Nanobody variants against Roseburia intestinalis FlhA

The starting nanobody covered a strand near the C-terminal end of the target sequence, the loop leading into it, and the start of a nearby helix. The target was the flagellar biosynthesis protein FlhA from Roseburia intestinalis.

Target sequence: MTEYVRQSLKKAISSKYFPANETTSVITLDPKVEQEIMASVKQTEQGAYLTLDPETTKAIMNSVQNEVTKLENMGKTPIVITSPIVRMYFKKLTEDYFKDLIVVSYNEIESNVELQSVGIISRDGDK

Starting nanobody: EVQLVESGGGVVQPGGSLRLSCVASRINFAEAVMAWYRQTPGNQRDWLATILPNGAKIYADSVKGRFTVSRDNAKNTVYLQMNSLRPEDTALYYCRDRLGNYWGQGTLVTVSS

This is the structural model for those sequences.
């Protein structure tokens, strides 16, 4: 993929979700949660899947629900920011339960964007 | 090995300003996601701000408007400009390479009259 194509996708995503000249409220992932997701990835010829245990999955999903509810109560679109390597797996983990959840990775954010984290997705309520 | 070295801490009066620096070595700083945290005695580290390789910034709600994170990739340095300091900002301040999971040693900020 050429640098021009990468920049075009990044610009489209940023202008859609992160308006210029305003700070956008987002949800961020606790690095511990990112590490647990990555540690659970199993690669096969048919693709990748997650091997997270049920209690960890439940804790993460409860945390996602709490933060999504907070943003929806503010009248805002729920957006989660993740590292690039985690994005696809976090989206796979959440997409069946949170169909409207927008998941954006750090490398899809333009340099002029400023974000405010109003919540952190963590396990067992950890911050 | 990897080293993150914070500096710029000190004693200031309420309402004052400080600029913290963190110099990174032996990491790919140009692609690093750098963050600032602080810790008060008996508590866990609180995340404050994150700055992406391209300069985009993410702030915790508690410090938005008072603290500004910035970076100088030519100097492998991340900064935290802290304005309108309050006694509750007294803490040990750490920088972190978030993707590599490396931490600095911390620099102490004391805000007192």
């Amino acid at each position: 993929m050429t640098e021009y194509v990468r920049q075009s996708l990044k610009k489209a995503i940023s202008s859609k979700y992160f308006p210029a000249n305003e700070t956008t409220s987002v949800i961020t992932l606790d690095p511990k949660v990112e590490q647990e997701i990555m540690a659970s990835v199993k690669q096969t010829e048919q693709g990748a899947y997650l091997t997270l245990d049920p209690e960890t999955t439940k804790a993460i999903m409860n945390s996602v629900q709490n933060e999504v509810t907070k943003l929806e109560n503010m009248g805002k679109t729920p957006i989660v920011i993740t590292s690039p390597i985690v994005r696809m797996y976090f989206k796979k983990l959440t997409e069946d339960y949170f169909k409207d959840l927008i998941v954006v990775s750090y490398n899809e954010i333009e340099s002029n964007v400023e974000l405010q984290s109003v919540g952190i997705i963590s396990r067992d309520g950890d911050k | 090995e990897v080293q993150l070295v914070e500096s710029g801490g000190g004693v200031v009066q309420p309402g004052g300003s400080l600029r913290l620096s963190c110099v990174a070595s032996r990491i790919n700083f140009a692609e690093a996601v750098m963050a600032w945290y602080r810790q008060t005695p008996g508590n866990q580290r609180d995340w404050l701000a994150t700055i992406l390789p391209n300069g985009a910034k993410i702030y915790a709600d508690s410090v938005k408007g008072r603290f500004t994170v910035s970076r100088d990739n030519a100097k492998n340095t991340v900064y935290l400009q802290m304005n309108s300091l309050r006694p509750e900002d007294t803490a040990l301040y750490y920088c972190r390479d978030r993707l590599g999971n490396y931490w600095g040693q911390g620099t102490l900020v004391t805000v007192s009259s």

The binder's CDR2 paired backbone to backbone with target residues Val113 to Ser117, while side chains from all three CDRs gathered around target Tyr106. Numbering is sequential along each chain and follows no antibody scheme. All structures and effects on binding were computed, so they are presumably fair guesses, but none was measured. Each variant was built on and compared with the baseline, the best design up to that point.

1. L52Q/L99I changed two binder leucines: Leu52 in CDR2 lay against target Tyr106 and Ile109, and Leu99 in CDR3 grazed target Ser83. The variant greatly underperformed the starting design in silico and was dropped. No reliable pose emerged. A polar amide may have suited the hydrophobic patch poorly, but the swaps were not tested separately.

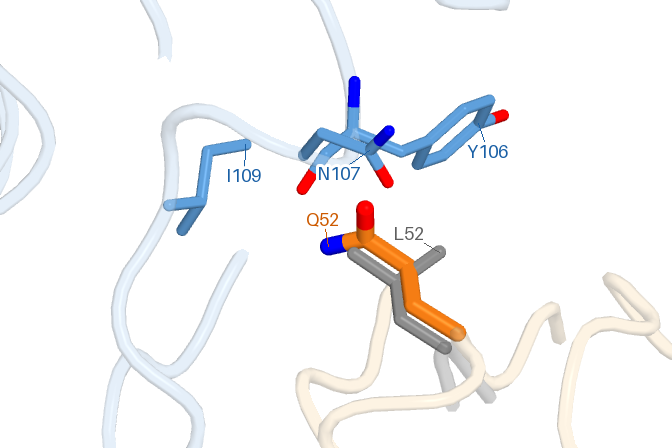
L52Q beside target Tyr106, Asn107 and Ile109, with the old side chain gray, the new one orange and target residues blue. Dashes in these pictures mark polar contacts in a single prediction; the text counts only contacts that most of the models share.

2. N54D replaced a CDR2 asparagine that hydrogen-bonded to the backbone of target Ile109 and touched Ser111. It was far inferior by the score, and its placement was uncertain. Aspartate has nearly the same shape, so the added charge or the loss of a hydrogen-bond donor was probably responsible.

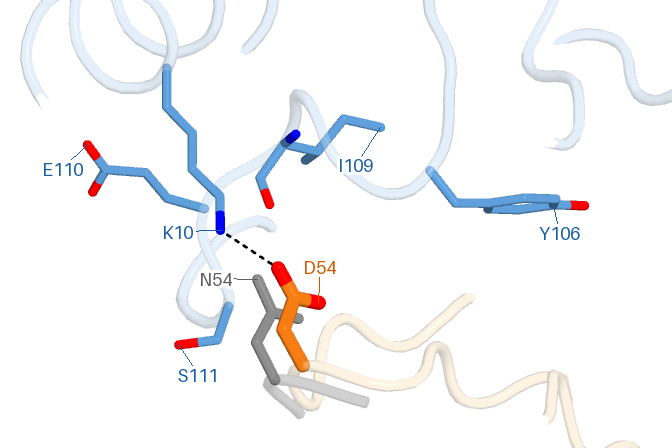
N54D with target Ile109, Glu110 and Ser111.

3. Y59D altered a CDR2 residue that rested on target Glu114 and shared backbone hydrogen bonds with Leu115 and Ser117. The variant underperformed badly in silico, yielding no dependable complex. Aspartate presumably gave up the ring's packing while bringing a negative charge near the glutamate.

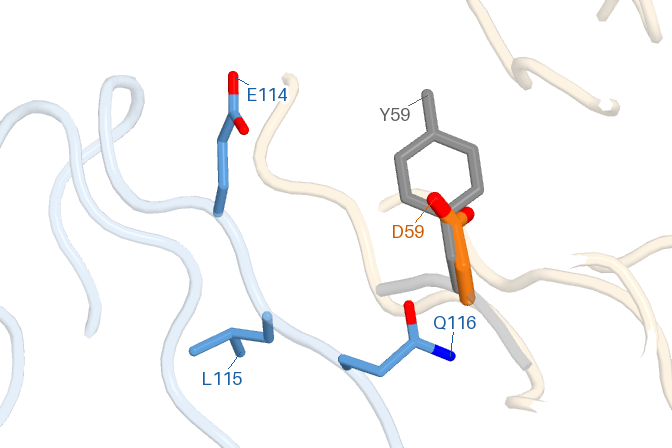
Y59D alongside target Glu114, Leu115 and Gln116.

4. I58M exchanged the CDR2 isoleucine nestled against target Tyr106 and Leu115. By the score it was far inferior, and the binding geometry was unresolved. Methionine is also hydrophobic, which suggested that isoleucine's branched shape or its preference for strands mattered.

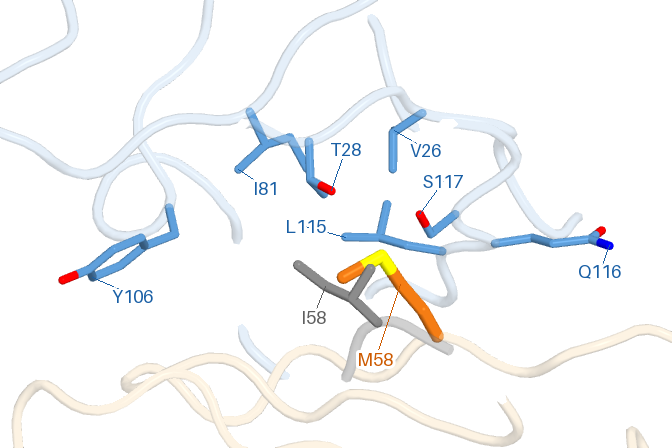
I58M among target Ile81, Tyr106 and Leu115.

5. G55N/G100R added side chains at CDR2 Gly55, which only brushed target Ser111, and CDR3 Gly100, which had no lasting target contact. The variant greatly outperformed the starting design in silico and became the baseline. Asn55 hydrogen-bonded to target Asn112, whereas Arg100 found no steady partner. Elsewhere, binder Ala56 met target Val113, binder Leu99 met target Tyr106, and binder Ala60 gained a backbone hydrogen bond to target Gln116. Binder Asp61 lost its bond to that glutamine, and binder Lys64 its packing against target Thr23. The new Asn55 bond was a plausible contributor, although neither swap was isolated.

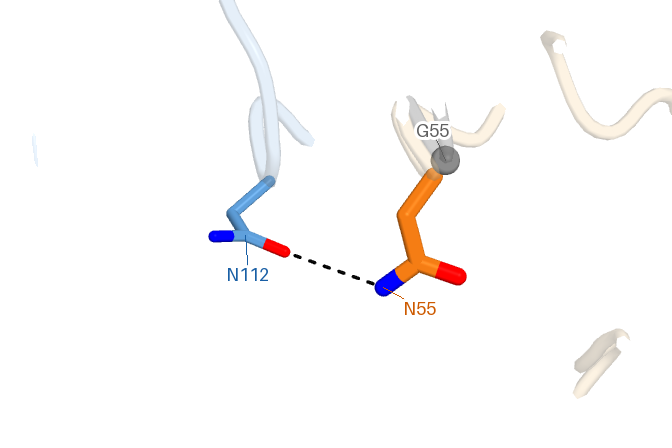
G55N with target Asn112.

6. V33W/R98I changed CDR1 Val33, which touched target Tyr106, and CDR3 Arg98. The arginine hydrogen-bonded to target Tyr106 and the Leu29 backbone, lay against Pro31 and formed a salt bridge with Glu34. The pair was far inferior to the new baseline by the score and could not be placed reliably. Crowding by tryptophan, loss of arginine's polar network, or both could have been the cause.

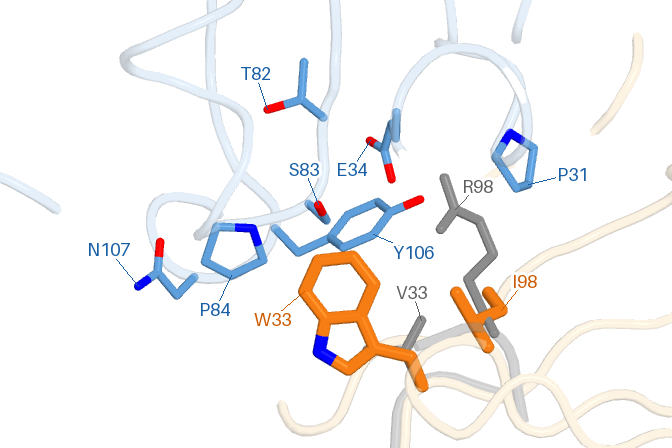
V33W/R98I laid onto the earlier design's pose, near target Pro31, Glu34 and Tyr106.

7. K57R/R98K kept both positive charges. CDR2 Lys57 had paired with the backbone of target Val113 and Leu115 and leaned on Glu114, while binder Arg98 held the network just described. The variant underperformed in silico. Arg57 retained the backbone bonds without the Glu114 contact, and Lys98 kept only the bond to target Tyr106. Charge alone apparently did not suffice, perhaps because lysine lacks arginine's reach and broad hydrogen-bonding head.

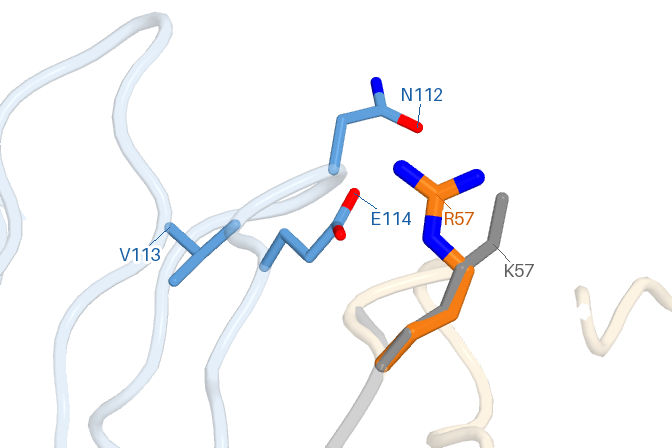
K57R beside target Asn112, Val113 and Glu114.

8. L52M replaced the CDR2 leucine contacting target Tyr106 and Ile109. It proved far inferior by the score. Met52 kept only the Tyr106 contact, binder Leu99 came off that tyrosine, and binder Ile58 picked up target Ile81. Leucine's branched end probably spanned the two loop residues better.

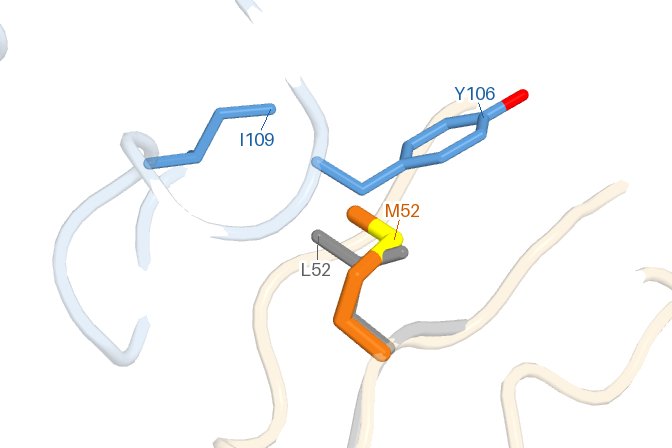
L52M with target Tyr106 and Ile109.

9. R98S/N101G shortened two CDR3 residues: Arg98, which engaged target Leu29, Pro31, Glu34 and Tyr106, and Asn101, which skimmed target Gln35. In silico, this underperformed the baseline. Neither new residue held a steady target contact. Losing the arginine's network was the likelier cost, though glycine may also have loosened the loop.

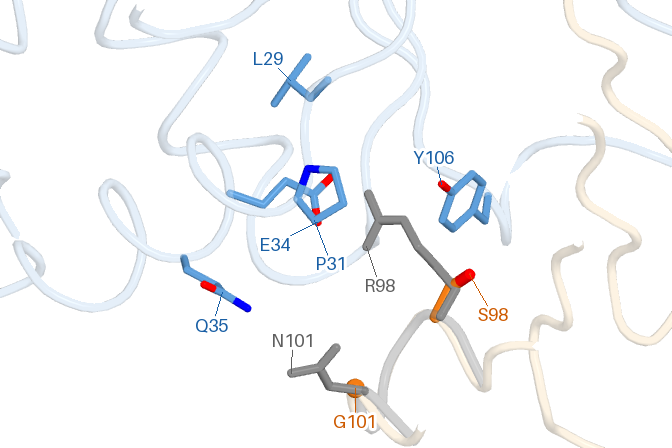
R98S/N101G near target Leu29, Pro31, Glu34, Gln35 and Tyr106.

10. A56Q/K57P changed CDR2 neighbors, Ala56 against target Val113 and Lys57 paired with the target strand. The variant was far inferior by the score, with no trustworthy pose. Proline lacks a backbone NH and would be expected to disrupt the pairing, while glutamine may have been too large for alanine's space.

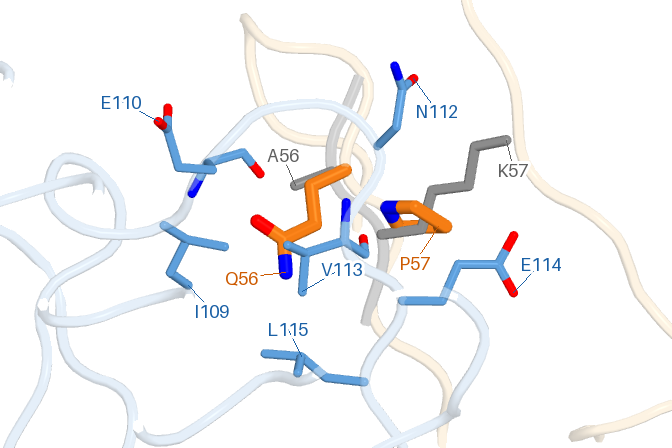
A56Q/K57P laid onto the earlier design's pose, beside target Val113, Glu114 and Leu115.

11. N54L put a hydrophobic side chain where binder Asn54 bonded to the backbone of target Ile109. It underperformed by a wide margin in silico, and no clear binding mode appeared. Leucine's side chain cannot hydrogen-bond, so it probably left that backbone group unsatisfied.

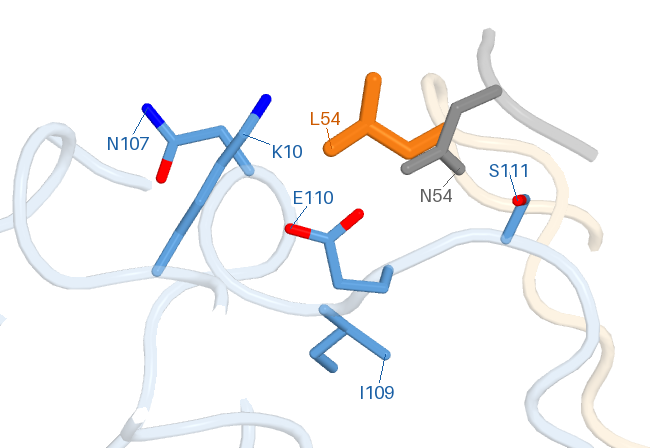
N54L near target Ile109, Glu110 and Ser111.

12. I58K introduced a charge where binder Ile58 sat against target Tyr106 and Leu115. The result was far inferior by the score. The complex was too uncertain to interpret, but burying lysine in a hydrophobic contact would likely be costly.

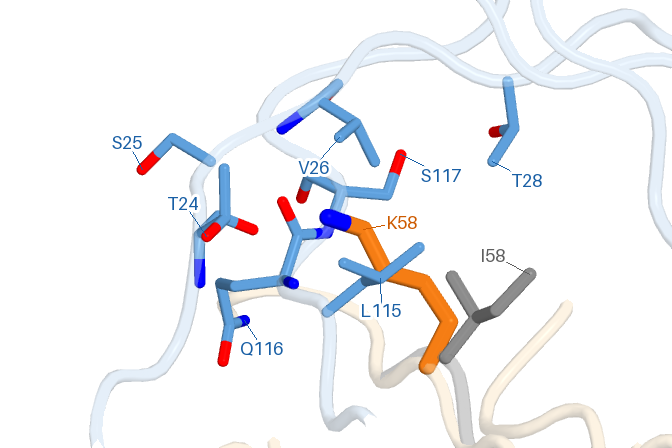
I58K laid onto the earlier design's pose, near target Val26, Thr28 and Leu115.

13. L52A/K57M altered binder Leu52, on target Tyr106 and Ile109, and binder Lys57, whose side chain lay along target Glu114. This variant heavily underperformed in silico and had no convincing placement. Alanine was probably too short to fill leucine's space, and methionine removed a charge beside the glutamate; their shares were unknown.

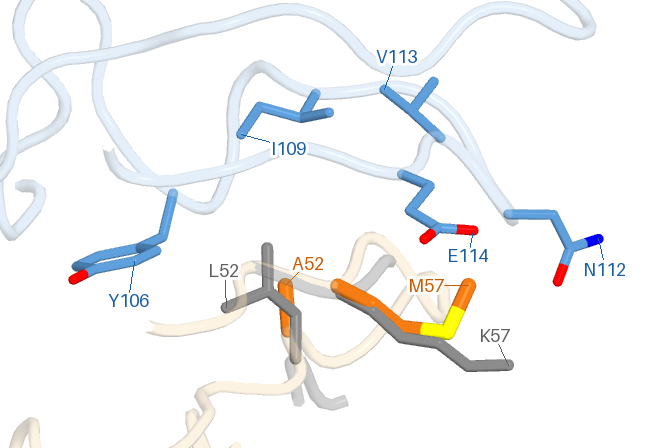
L52A/K57M with target Tyr106, Ile109 and Glu114.

14. V33I/R98M changed two binder residues touching target Tyr106, the second also salt-bridged to target Glu34. By the score it was far inferior, leaving the pose in doubt. Methionine could not have reproduced arginine's polar bonds, and the extra carbon at position 33 may have crowded the tyrosine.

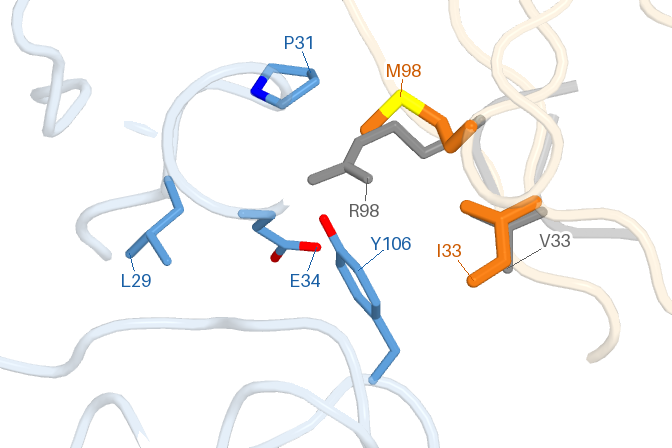
V33I/R98M among target Leu29, Pro31, Glu34 and Tyr106.

15. N54R lengthened the CDR2 residue that met target Ser111 and the Ile109 backbone. The variant greatly underperformed in silico. Arg54 kept both contacts and added packing and a backbone-directed hydrogen bond at target Asn107, but binder Asn55 lost its bond to target Asn112. That loss may have contributed, though the contacts did not explain so large a drop.

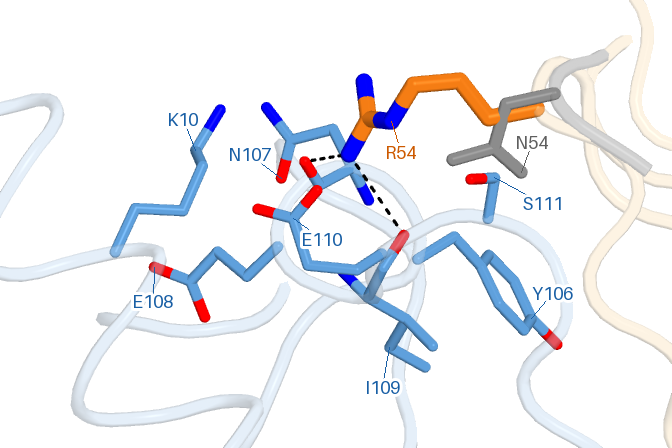
N54R beside target Asn107, Ile109 and Ser111.

16. I58V removed one carbon from the CDR2 side chain resting on target Tyr106 and Leu115. It was far inferior by the score and gave no reliable complex. Valine is branched and favors strands, so this result, with those for methionine and lysine, pointed to a need for isoleucine's particular size and shape.

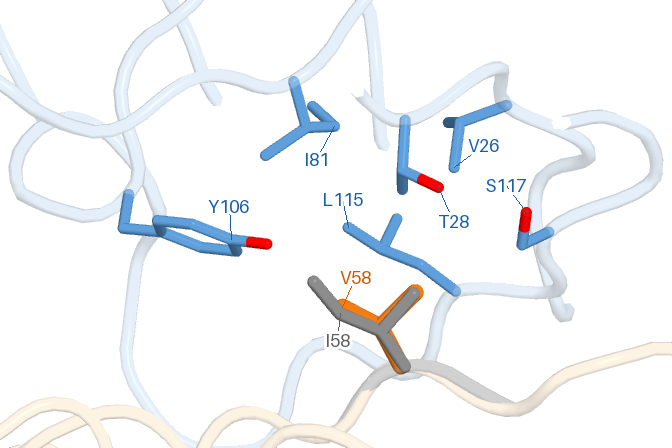
I58V among target Ile81, Tyr106 and Leu115.

17. Y59P/L99R replaced binder Tyr59, backbone-paired with target Leu115 and Ser117, and binder Leu99, which lay on target Tyr106. In silico the pair underperformed severely, without a settled pose. Proline probably interrupted the strand pairing, although arginine could also have disturbed packing around the target tyrosine.

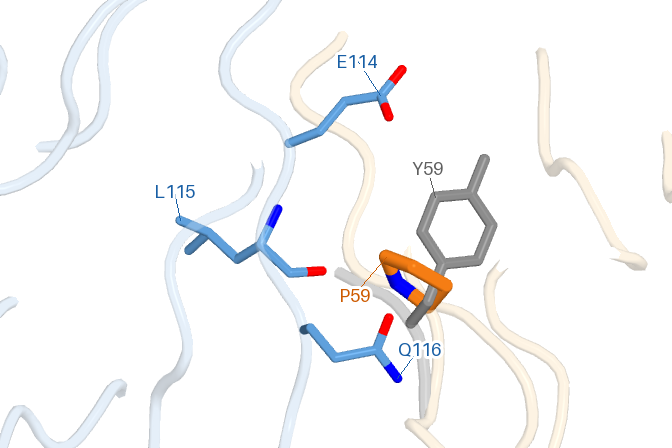
Y59P laid onto the earlier design's pose, alongside target Glu114, Leu115 and Gln116.

18. K57W placed a large aromatic group where binder Lys57 paired with the target strand and touched Glu114. The swap was far inferior by the score, and its contacts could not be assigned. Tryptophan can still form backbone bonds, so its bulk or the lost charge seemed the likelier cause.

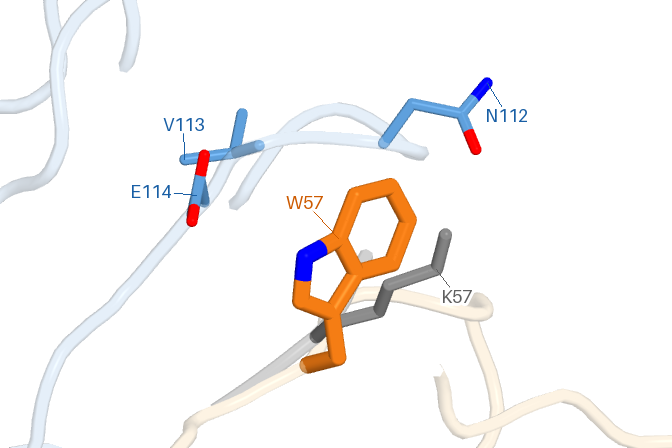
K57W near target Asn112, Val113 and Glu114.

19. R96Y exchanged a CDR3 arginine that rested against target Pro31. The variant outperformed the baseline in silico and replaced it. Tyr96 contacted the same proline. Aromatic rings often stack well on proline, which may explain the gain, although the unchanged partner did not establish this.

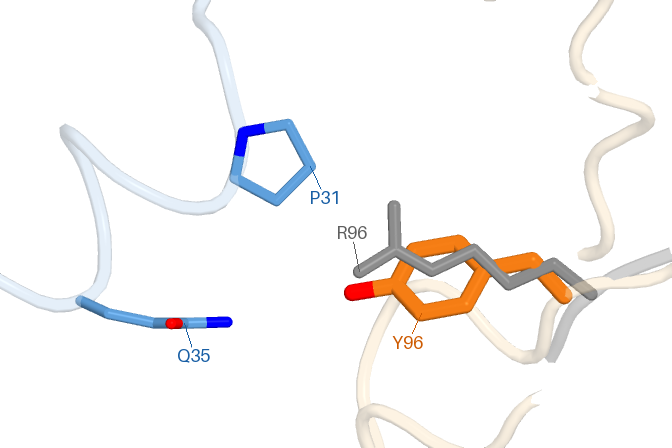
R96Y with target Pro31 and Gln35.

The best design carried G55N/R96Y/G100R. It was far superior to the start by the score, and its interface was predicted with confidence.

Final nanobody: EVQLVESGGGVVQPGGSLRLSCVASRINFAEAVMAWYRQTPGNQRDWLATILPNNAKIYADSVKGRFTVSRDNAKNTVYLQMNSLRPEDTALYYCYDRLRNYWGQGTLVTVSS

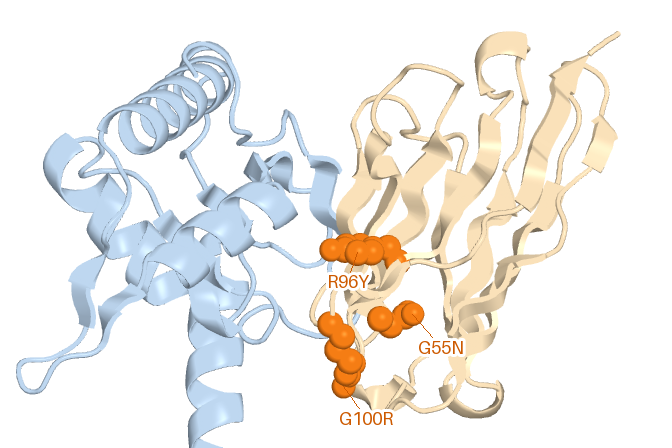
The whole final complex, with the target pale blue, the binder pale orange and side chains that differ from the start as orange spheres.

The predictions favored a binder whose CDR2 extended the target's sheet, with Lys57 and Tyr59 pairing along target Val113 to Ser117 and framework Ala60 and Asp61 adding backbone bonds. Around target Tyr106 they favored closely fitted hydrophobic side chains, most clearly binder Leu52 and Ile58. Binder Val33 and Leu99 completed that cluster, but were changed only alongside other residues.

At the target loop, the preferred design used small neutral amides: binder Asn54 for the target Ile109 backbone, and binder Asn55, introduced together with Arg100, for target Asn112. At the helix, the predictions favored tyrosine at binder position 96 against target Pro31. They also appeared to favor arginine at 98, linking target Leu29, Glu34 and Tyr106, though every replacement there came with a second swap.

For predicted binding, the changes to avoid were proline in the paired strand, aspartate at binder position 54 or 59, leucine or arginine at 54, tryptophan at 57, charge at 58, and even conservative reshaping of Leu52 or Ile58.